# A nanobody against a jacalin-type lectin domain

The surface this nanobody covers is a stretch of exposed strand backbone, flanked by loops bearing aromatic and charged side chains. It belongs to a jacalin-type lectin domain-containing protein from Saponaria officinalis. None of these binders has been made or assayed, so all structures and binding effects are predictions.

Target sequence: MITHGPYGGRGLQNWSIESGQGGRIKKVMIKHGFIVDGIGFEIVDAFNKSFVTWFSGPGGGTAEINLDPEEYISQISGTHGLYHNITSMTIITSLKIHTNVRPQGYGPFGSSRAVSRNEPFASTLLSDHAIVRFSGIVGEHLISINAFSAPLLFGIHRS

Starting nanobody: QVQLQESGGGLVQAGDSLRLSCAASGRSISTDFMGWFRQAPGKEREFVAGIDGDGKLTHYADFVKGRFTISRDNVKNTVYLQMNSLKPEDTAVYYCAANPDGGDSDEAEDFDYWGQGTQVTVSS

Structure prediction before any mutation:
Amino acid sequence: MITHGPYGGRGLQNWSIESGQGGRIKKVMIKHGFIVDGIGFEIVDAFNKSFVTWFSGPGGGTAEINLDPEEYISQISGTHGLYHNITSMTIITSLKIHTNVRPQGYGPFGSSRAVSRNEPFASTLLSDHAIVRFSGIVGEHLISINAFSAPLLFGIHRS
Amino acid sequence: QVQLQESGGGLVQAGDSLRLSCAASGRSISTDFMGWFRQAPGKEREFVAGIDGDGKLTHYADFVKGRFTISRDNVKNTVYLQMNSLKPEDTAVYYCAANPDGGDSDEAEDFDYWGQGTQVTVSS
């Protein structure tokens, strides 16, 4: 796997998720407002069982991205910075999810309001690779995110 | 450049369902991020639901809690809000709005075009 990140703040990671062999990400869910409060996933495993997992603080409205069966995440991008002048920790202030079907991305999620030292990030877009694992740090907000890409030949994706 | 016209409002009882429609004219809205907002008397206008151009991204305010479903028919240039399990607290004027930039937003200031609104009244 190829590692992308970490994006956002530094610290001990407290969450991780992967689609697993023969599985896929069916849905990406993002809680956001001025910044990104959390991320969630619906994973369908190799036995066609689905599971929903959230890594989120309490705030924000919920956006849902429904991925088609042949649609895979190719890249993440966004911004990271300080939220309110009283926080000393960098967090994810906006996020976009890019796929083979929508290269321009879904989002941005999080309007990057009330932020300072806001800087862009983007994972490397690699031909014939899908993002199949994420990890990061979550607290009151989404603090950091990593993405891990693998060649499509290890999954069920065909394009 | 686009005109939005809501319909389907009315008086219903708590627990009932209602379907709002928003017909667009003047141009295609097939790439716009479309939203529903509501405003109750004495309250600020608040986001209800949004949907992107191909319908694959939906966004719901926290208070919706699975009761409402936004959808669109790009052939008919129309957006819908299916409202189930209506409560008296849902009483408001409901507005359709368009963001031609296509980006997901729950902020009224990001929407350039607005309908005139349709009244939904839910009696107990």
């Amino acid at each position: 796997m190829i590692t992308h990140g970490p994006y956002g703040g530094r610290g001990l990671q407290n969450w991780s998720i992967e689609s697993g062999q023969g599985g896929r990400i069916k849905k990406v869910m993002i809680k956001h407002g001025f910044i990104v409060d959390g991320i969630g996933f619906e994973i369908v495993d190799a036995f066609n069982k689905s599971f929903v997992t959230w890594f989120s603080g309490p705030g924000g409205g919920t956006a849902e991205i429904n991925l088609d069966p042949e649609e895979y995440i190719s890249q993440i991008s966004g911004t990271h910075g300080l939220y309110h002048n009283i926080t000393s920790m960098t967090i994810i202030t906006s996020l976009k999810i890019h796929t083979n079907v929508r290269p321009q991305g879904y989002g941005p999620f999080g309007s990057s309001r009330a932020v300072s030292r806001n800087e862009p990030f983007a994972s490397t877009l690699l031909s014939d690779h899908a993002i199949v694992r994420f990890s990061g740090i979550v607290g009151e907000h989404l603090i950091s995110i990593n993405a891990f890409s693998a060649p499509l030949l290890f999954g069920i994706h065909r394009s | 450049q686009v005109q939005l016209q809501e319909s389907g409002g009315g008086l219903v009882q708590a627990g009932d369902s209602l379907r709002l429609s928003c017909a667009a004219s003047g141009r295609s809205i097939s790439t716009d991020f479309m939203g529903w907002f509501r405003q109750a008397p004495g309250k600020e206008r608040e986001f209800v639901a949004g949907i992107d151009g191909d319908g694959k991204l939906t966004h719901y305010a926290d208070f919706v809690k699975g009761r409402f479903t936004i959808s669109r028919d790009n052939v008919k240039n129309t957006v819908y809000l299916q409202m189930n399990s209506l409560k008296p607290e849902d009483t408001a004027v409901y507005y359709c709005a368009a963001n031609p930039d296509g980006g997901d937003s729950d902020e009224a200031e990001d929407f350039d075009y607005w309908g005139q609104g349709t009244q939904v009244t839910v009696s107990s």

Numbering runs sequentially along each chain, without an antibody scheme. In the starting model, the binder's CDR2 loop and adjoining framework pair with the target's backbone at T62, E64 and N66, while CDR3 reaches target H32, F109 and R113. Each variant is compared with its parent, the best design so far.

## CDR2 and the acidic residues of CDR3

Binder L57 rests against the target's Y106 and F109. What happens with its isomer, in L57->I?

Result: The predicted effect is negative. No reliable pose emerges, so the cause is uncertain, though isoleucine's branch near the backbone may fit less well.

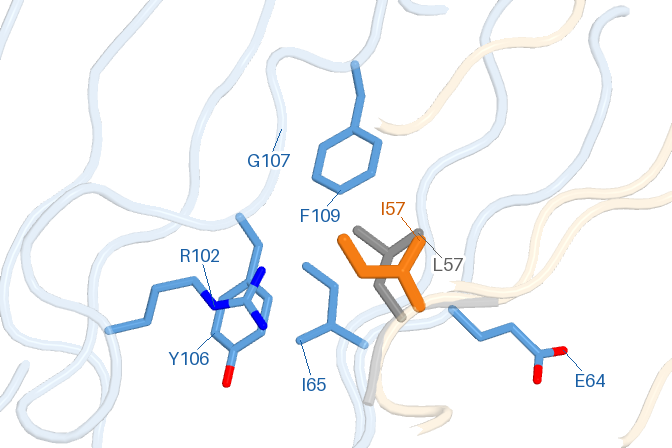
L57->I, with the old side chain gray, the new one orange, and target residues including Y106 and F109 blue. Only one of the repeated predictions is pictured each time, with dashes for its possible hydrogen bonds; the text goes by what most predictions agree on, which may be fewer bonds.

In CDR3, binder E107 lies against target R113 and forms a salt bridge with it. Does shortening it with E107->D matter?

Result: The calculation is essentially indifferent, and the parent stays. Aspartate keeps the salt bridge without the packing, suggesting that the extra length adds little.

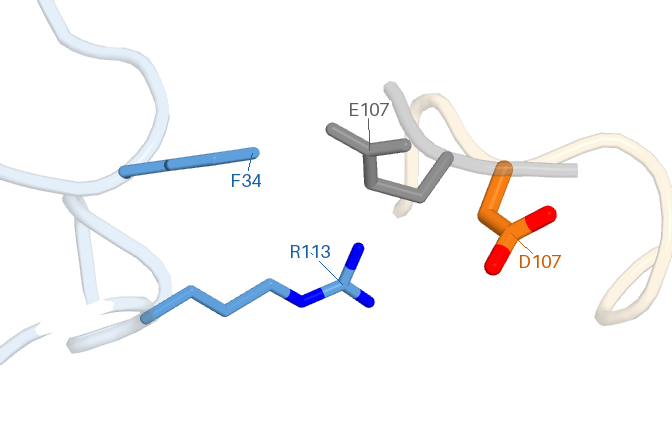
E107->D beside target F34 and R113.

Binder K56 makes salt bridges to target D68 and E71, touches and hydrogen-bonds to Y106, and pairs backbones with N66. What does K56->G do?

Result: It is strongly disfavored by the calculation, and the binder's placement becomes uncertain. Glycine has no side chain to reach the acidic pair, which probably matters.

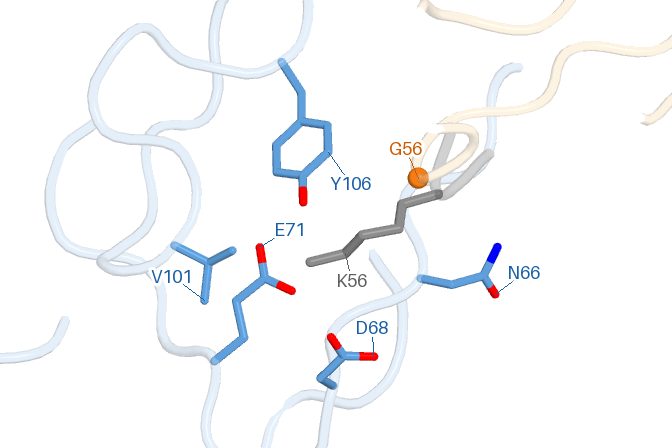
K56->G near target N66, D68, E71 and Y106.

How does L57->N fare, putting a polar amide where the binder's leucine meets target Y106 and F109?

Result: This variant underperforms in silico. Its contacts cannot be assigned with confidence, but asparagine is plausibly a poorer partner for aromatic rings.

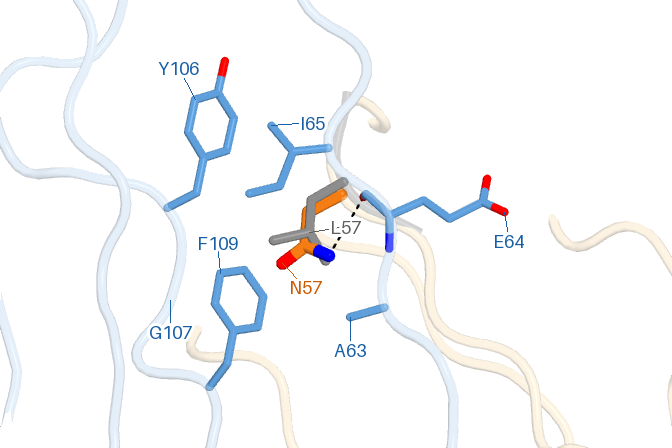
L57->N near target I65, Y106 and F109.

Binder D110 also forms a salt bridge with target R113. What if D110->I removes the charge?

Result: The predicted effect is about neutral, and the mutation is not kept. Isoleucine makes no lasting target contact. The bridge seems dispensable, perhaps because other binder acids lie near R113.

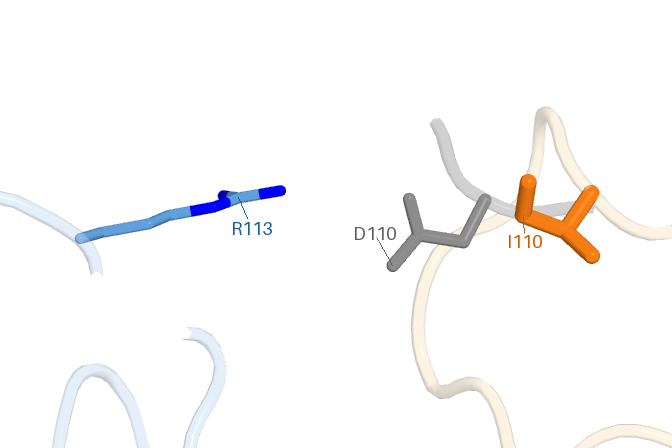
D110->I beside target R113.

## The paired backbones and their charged surroundings

Binder T58 shares a backbone hydrogen bond with target E64. What follows from T58->N?

Result: The variant outperforms the starting design in silico and becomes the parent. The bond to E64 persists, while binder L57 loses its contact with target Y106. These contacts do not explain the gain.

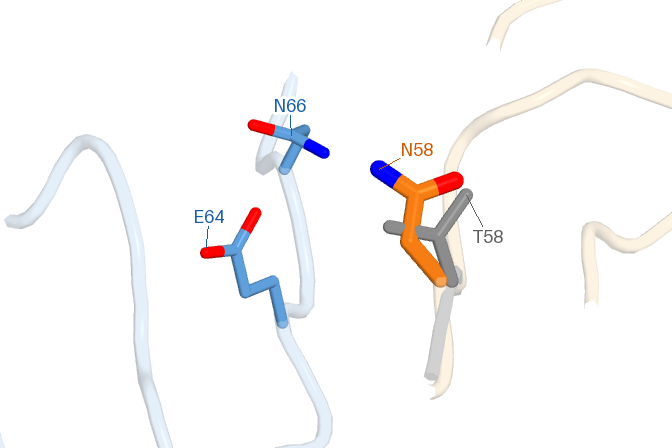
T58->N alongside target E64 and N66.

In this parent, binder K56 still engages target D68, E71 and Y106, with added hydrogen bonding to N66. How does the hydrophobic K56->L compare?

Result: The predicted effect is strongly negative, and no dependable pose is found. Leucine offers neither charge nor a side-chain hydrogen bond, a likely mismatch beside carboxylates.

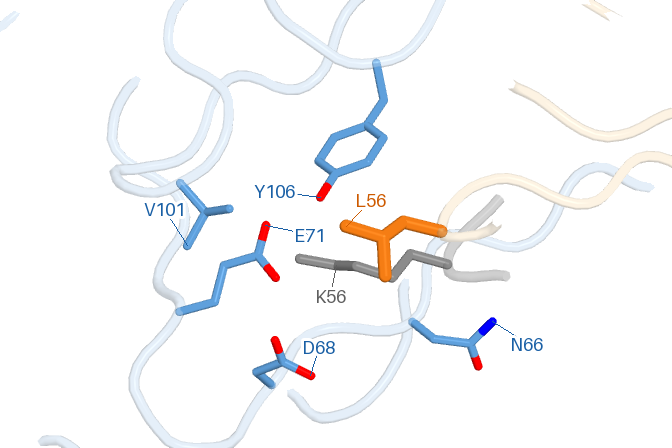
K56->L near target D68, E71 and Y106.

What about K56->N, which gives the same target residues a neutral, polar neighbor?

Result: It is disfavored by the calculation. Binder N56 keeps the bonds to target N66 and hydrogen-bonds to D68, and binder L57 regains Y106. Lysine's salt bridges and Y106 contacts are gone, however, and the short amide apparently compensates only in part.

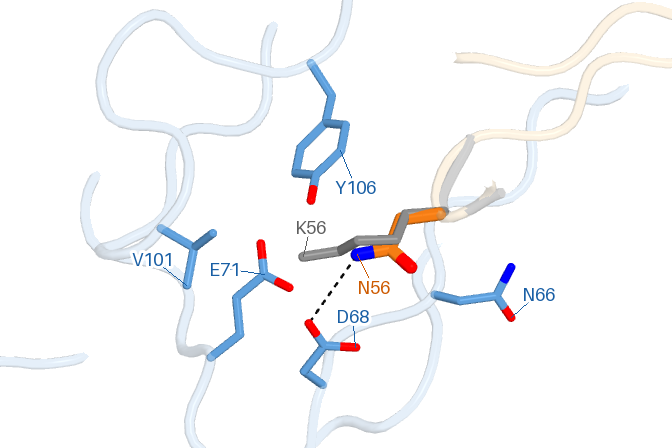
K56->N near target N66, D68 and E71.

Binder D52 forms a salt bridge with target R102. What comes of introducing a ring with D52->Y?

Result: The variant underperforms by a wide margin in silico. Tyrosine lies against R102 in place of the salt bridge, and its bulk may be hard to accommodate there.

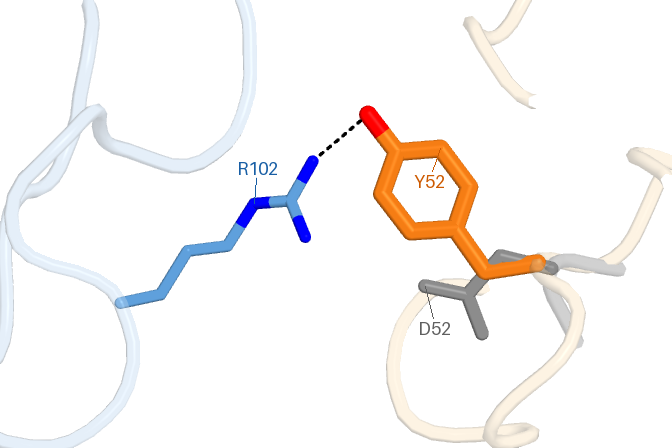
D52->Y beside target R102.

Binder G55 only grazes target N66. What does adding a side chain through G55->T change?

Result: The predicted effect is negative. Threonine also makes only glancing contact, and neighboring binder K56 loses part of its hydrogen bonding to N66. Glycine may permit a loop shape that threonine resists.

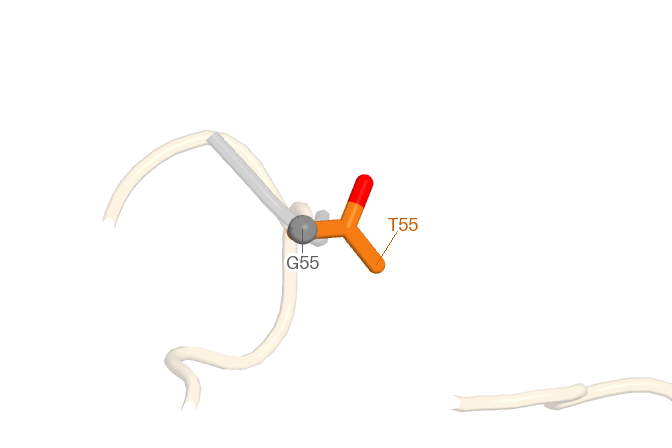
G55->T, with no target residue close enough to be drawn.

## Around target H32 and F109

Binder L57 now leans on target F109. How does an aromatic replacement, L57->Y, fare?

Result: The calculation strongly disfavors it and cannot place the binder with confidence. Tyrosine may be too large or rigid for this spot.

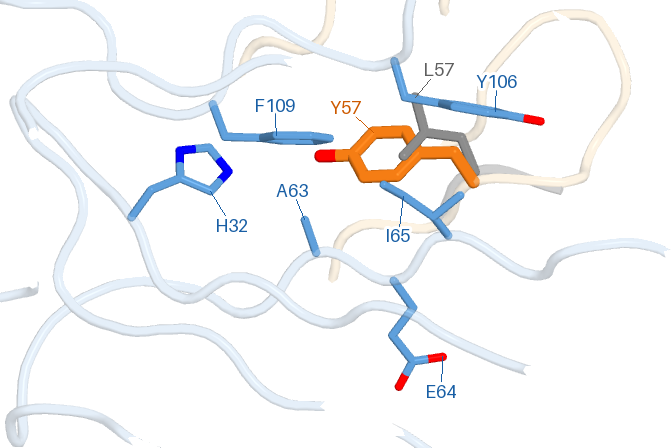
L57->Y near target H32, Y106 and F109.

Binder H59 sits against target H32 and A63. What happens when H59->Q exchanges its ring for a flexible amide?

Result: The mutation is favored by the calculation and joins N58 in the new parent. Glutamine keeps the A63 contact and hydrogen-bonds to H32. That polar link probably suits the target's histidine better than packing alone.

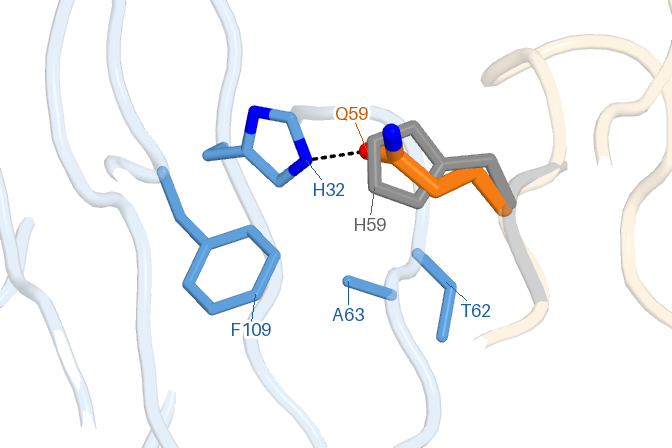
H59->Q among target H32, T62, A63 and F109.

With Q59 in place, binder L57 still contacts target F109. What does L57->I do in this setting?

Result: Its predicted effect is strongly negative. Isoleucine touches target I65, Y106 and F109, so lost contacts are not the explanation. Side-chain shape may matter more than the range of neighbors reached.

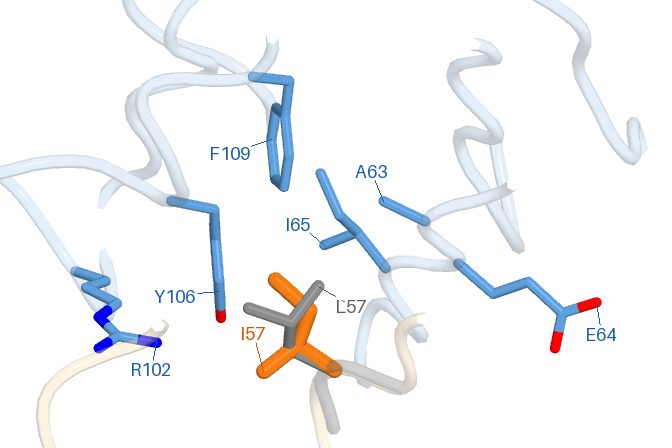
L57->I among target I65, Y106 and F109.

## Along the CDR2 contact surface

In the current parent, binder K56 lies against target D68, forms salt bridges with D68 and E71, and hydrogen-bonds to N66 and Y106. What is the effect of K56->V?

Result: The calculation disfavors it sharply and yields no trustworthy pose. Short, nonpolar valine presumably has nothing to offer the target's acidic pair.

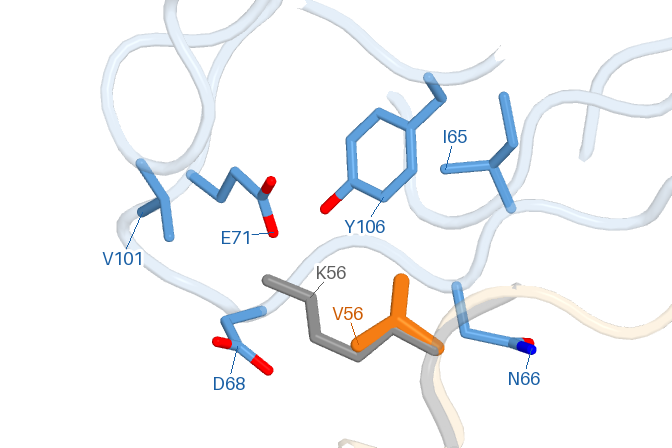
K56->V laid onto the parent's pose, near target N66, D68, E71 and Y106.

And what if L57->Y replaces the leucine against target F109 in this same parent?

Result: The variant heavily underperforms in silico. Tyrosine meets target A63, Y106 and F109, but binder Q59 loses its hydrogen bond to target H32. Making room for the ring may disturb the adjacent fit.

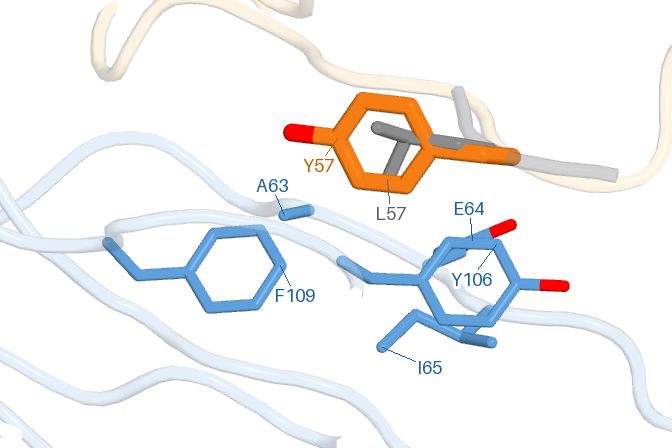
L57->Y among target A63, Y106 and F109.

Binder N58 pairs its backbone with that of target E64. How does N58->P compare?

Result: The predicted effect is large and negative, with the binder's position left unresolved. Proline lacks a backbone NH and restricts the chain's shape, either of which could disrupt the pairing.

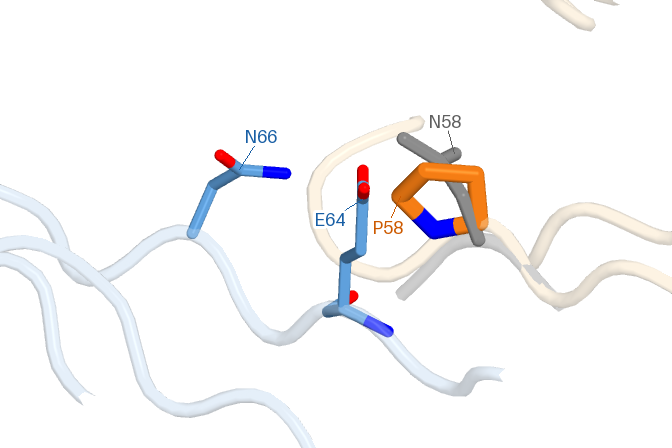
N58->P laid onto the parent's pose, alongside target E64 and N66.

Binder K56 contacts target N66, D68, E71 and Y106. What does K56->G do now that the parent carries N58 and Q59?

Result: In silico, it falls far short of the parent. Glycine keeps the backbone pairing with target N66, and binder L57 regains target Y106, but the salt bridges vanish. This suggests that lysine's side chain supplies much of the position's value.

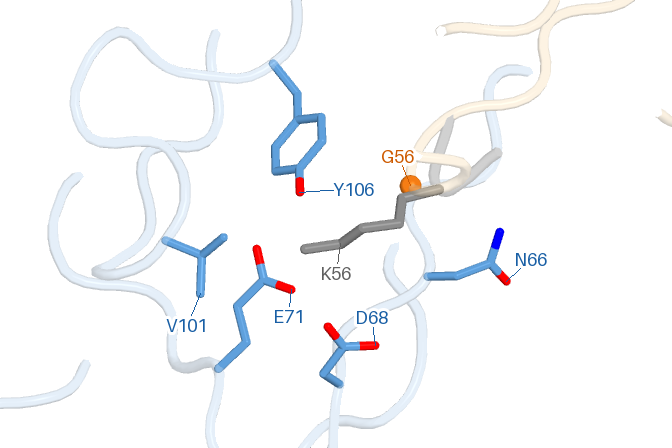
K56->G near target N66, D68, E71 and Y106.

Binder D52 still forms its salt bridge with target R102. What happens when D52->G removes the side chain?

Result: The predicted effect is roughly neutral, and the parent is retained. Glycine has no persistent target contact, while binder Q59 now touches target F109 and binder D104 rests against target G107. Those contacts, or the nearby acid at binder D54, may make up for the missing bridge. Tyrosine's earlier penalty therefore seems more a matter of bulk than of lost charge.

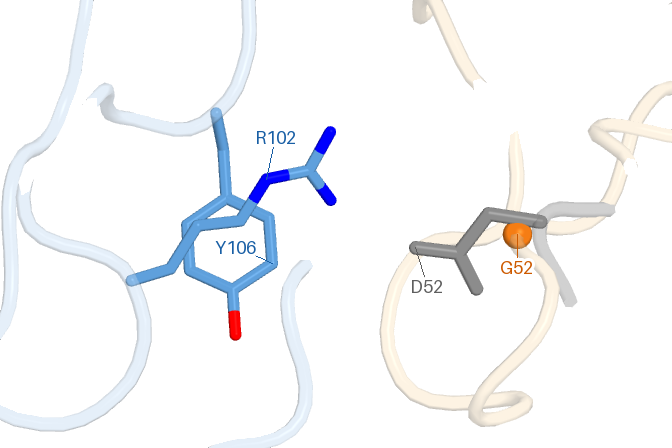
D52->G near target R102 and Y106.

## What this target wants from a binder

The best design carries T58->N and H59->Q. It far outperforms the starting nanobody in silico, and its interface is predicted with confidence.

Final nanobody: QVQLQESGGGLVQAGDSLRLSCAASGRSISTDFMGWFRQAPGKEREFVAGIDGDGKLNQYADFVKGRFTISRDNVKNTVYLQMNSLKPEDTAVYYCAANPDGGDSDEAEDFDYWGQGTQVTVSS

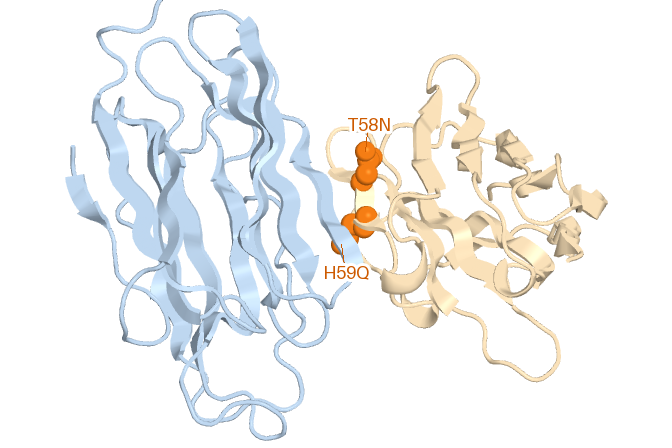
The whole final complex, with the target pale blue, the binder pale orange, and the side chains from T58->N and H59->Q as orange spheres.

The predictions favor a binder that pairs its backbone at positions 56, 58 and 60 with target N66, E64 and T62. Along that stretch, they prefer lysine at 56, long and positive enough to engage target D68 and E71, and leucine at 57 against target F109. Asparagine is favored over threonine at 58, for reasons the contacts leave open, and glutamine at 59 supplies a hydrogen bond to target H32.

The acidic contacts look more forgiving. Binder D52 and D54 face target R102, and binder E107 faces target R113, yet glycine at 52, aspartate at 107 and isoleucine at 110 each change the prediction little.

The calculations argue against shorter, uncharged residues at 56, especially glycine or hydrophobic ones, and against isoleucine, asparagine or tyrosine at 57. They also disfavor proline at 58, threonine in place of G55, and a bulky tyrosine at 52. On this surface, matching shape and charge appears to count for more than touching additional residues.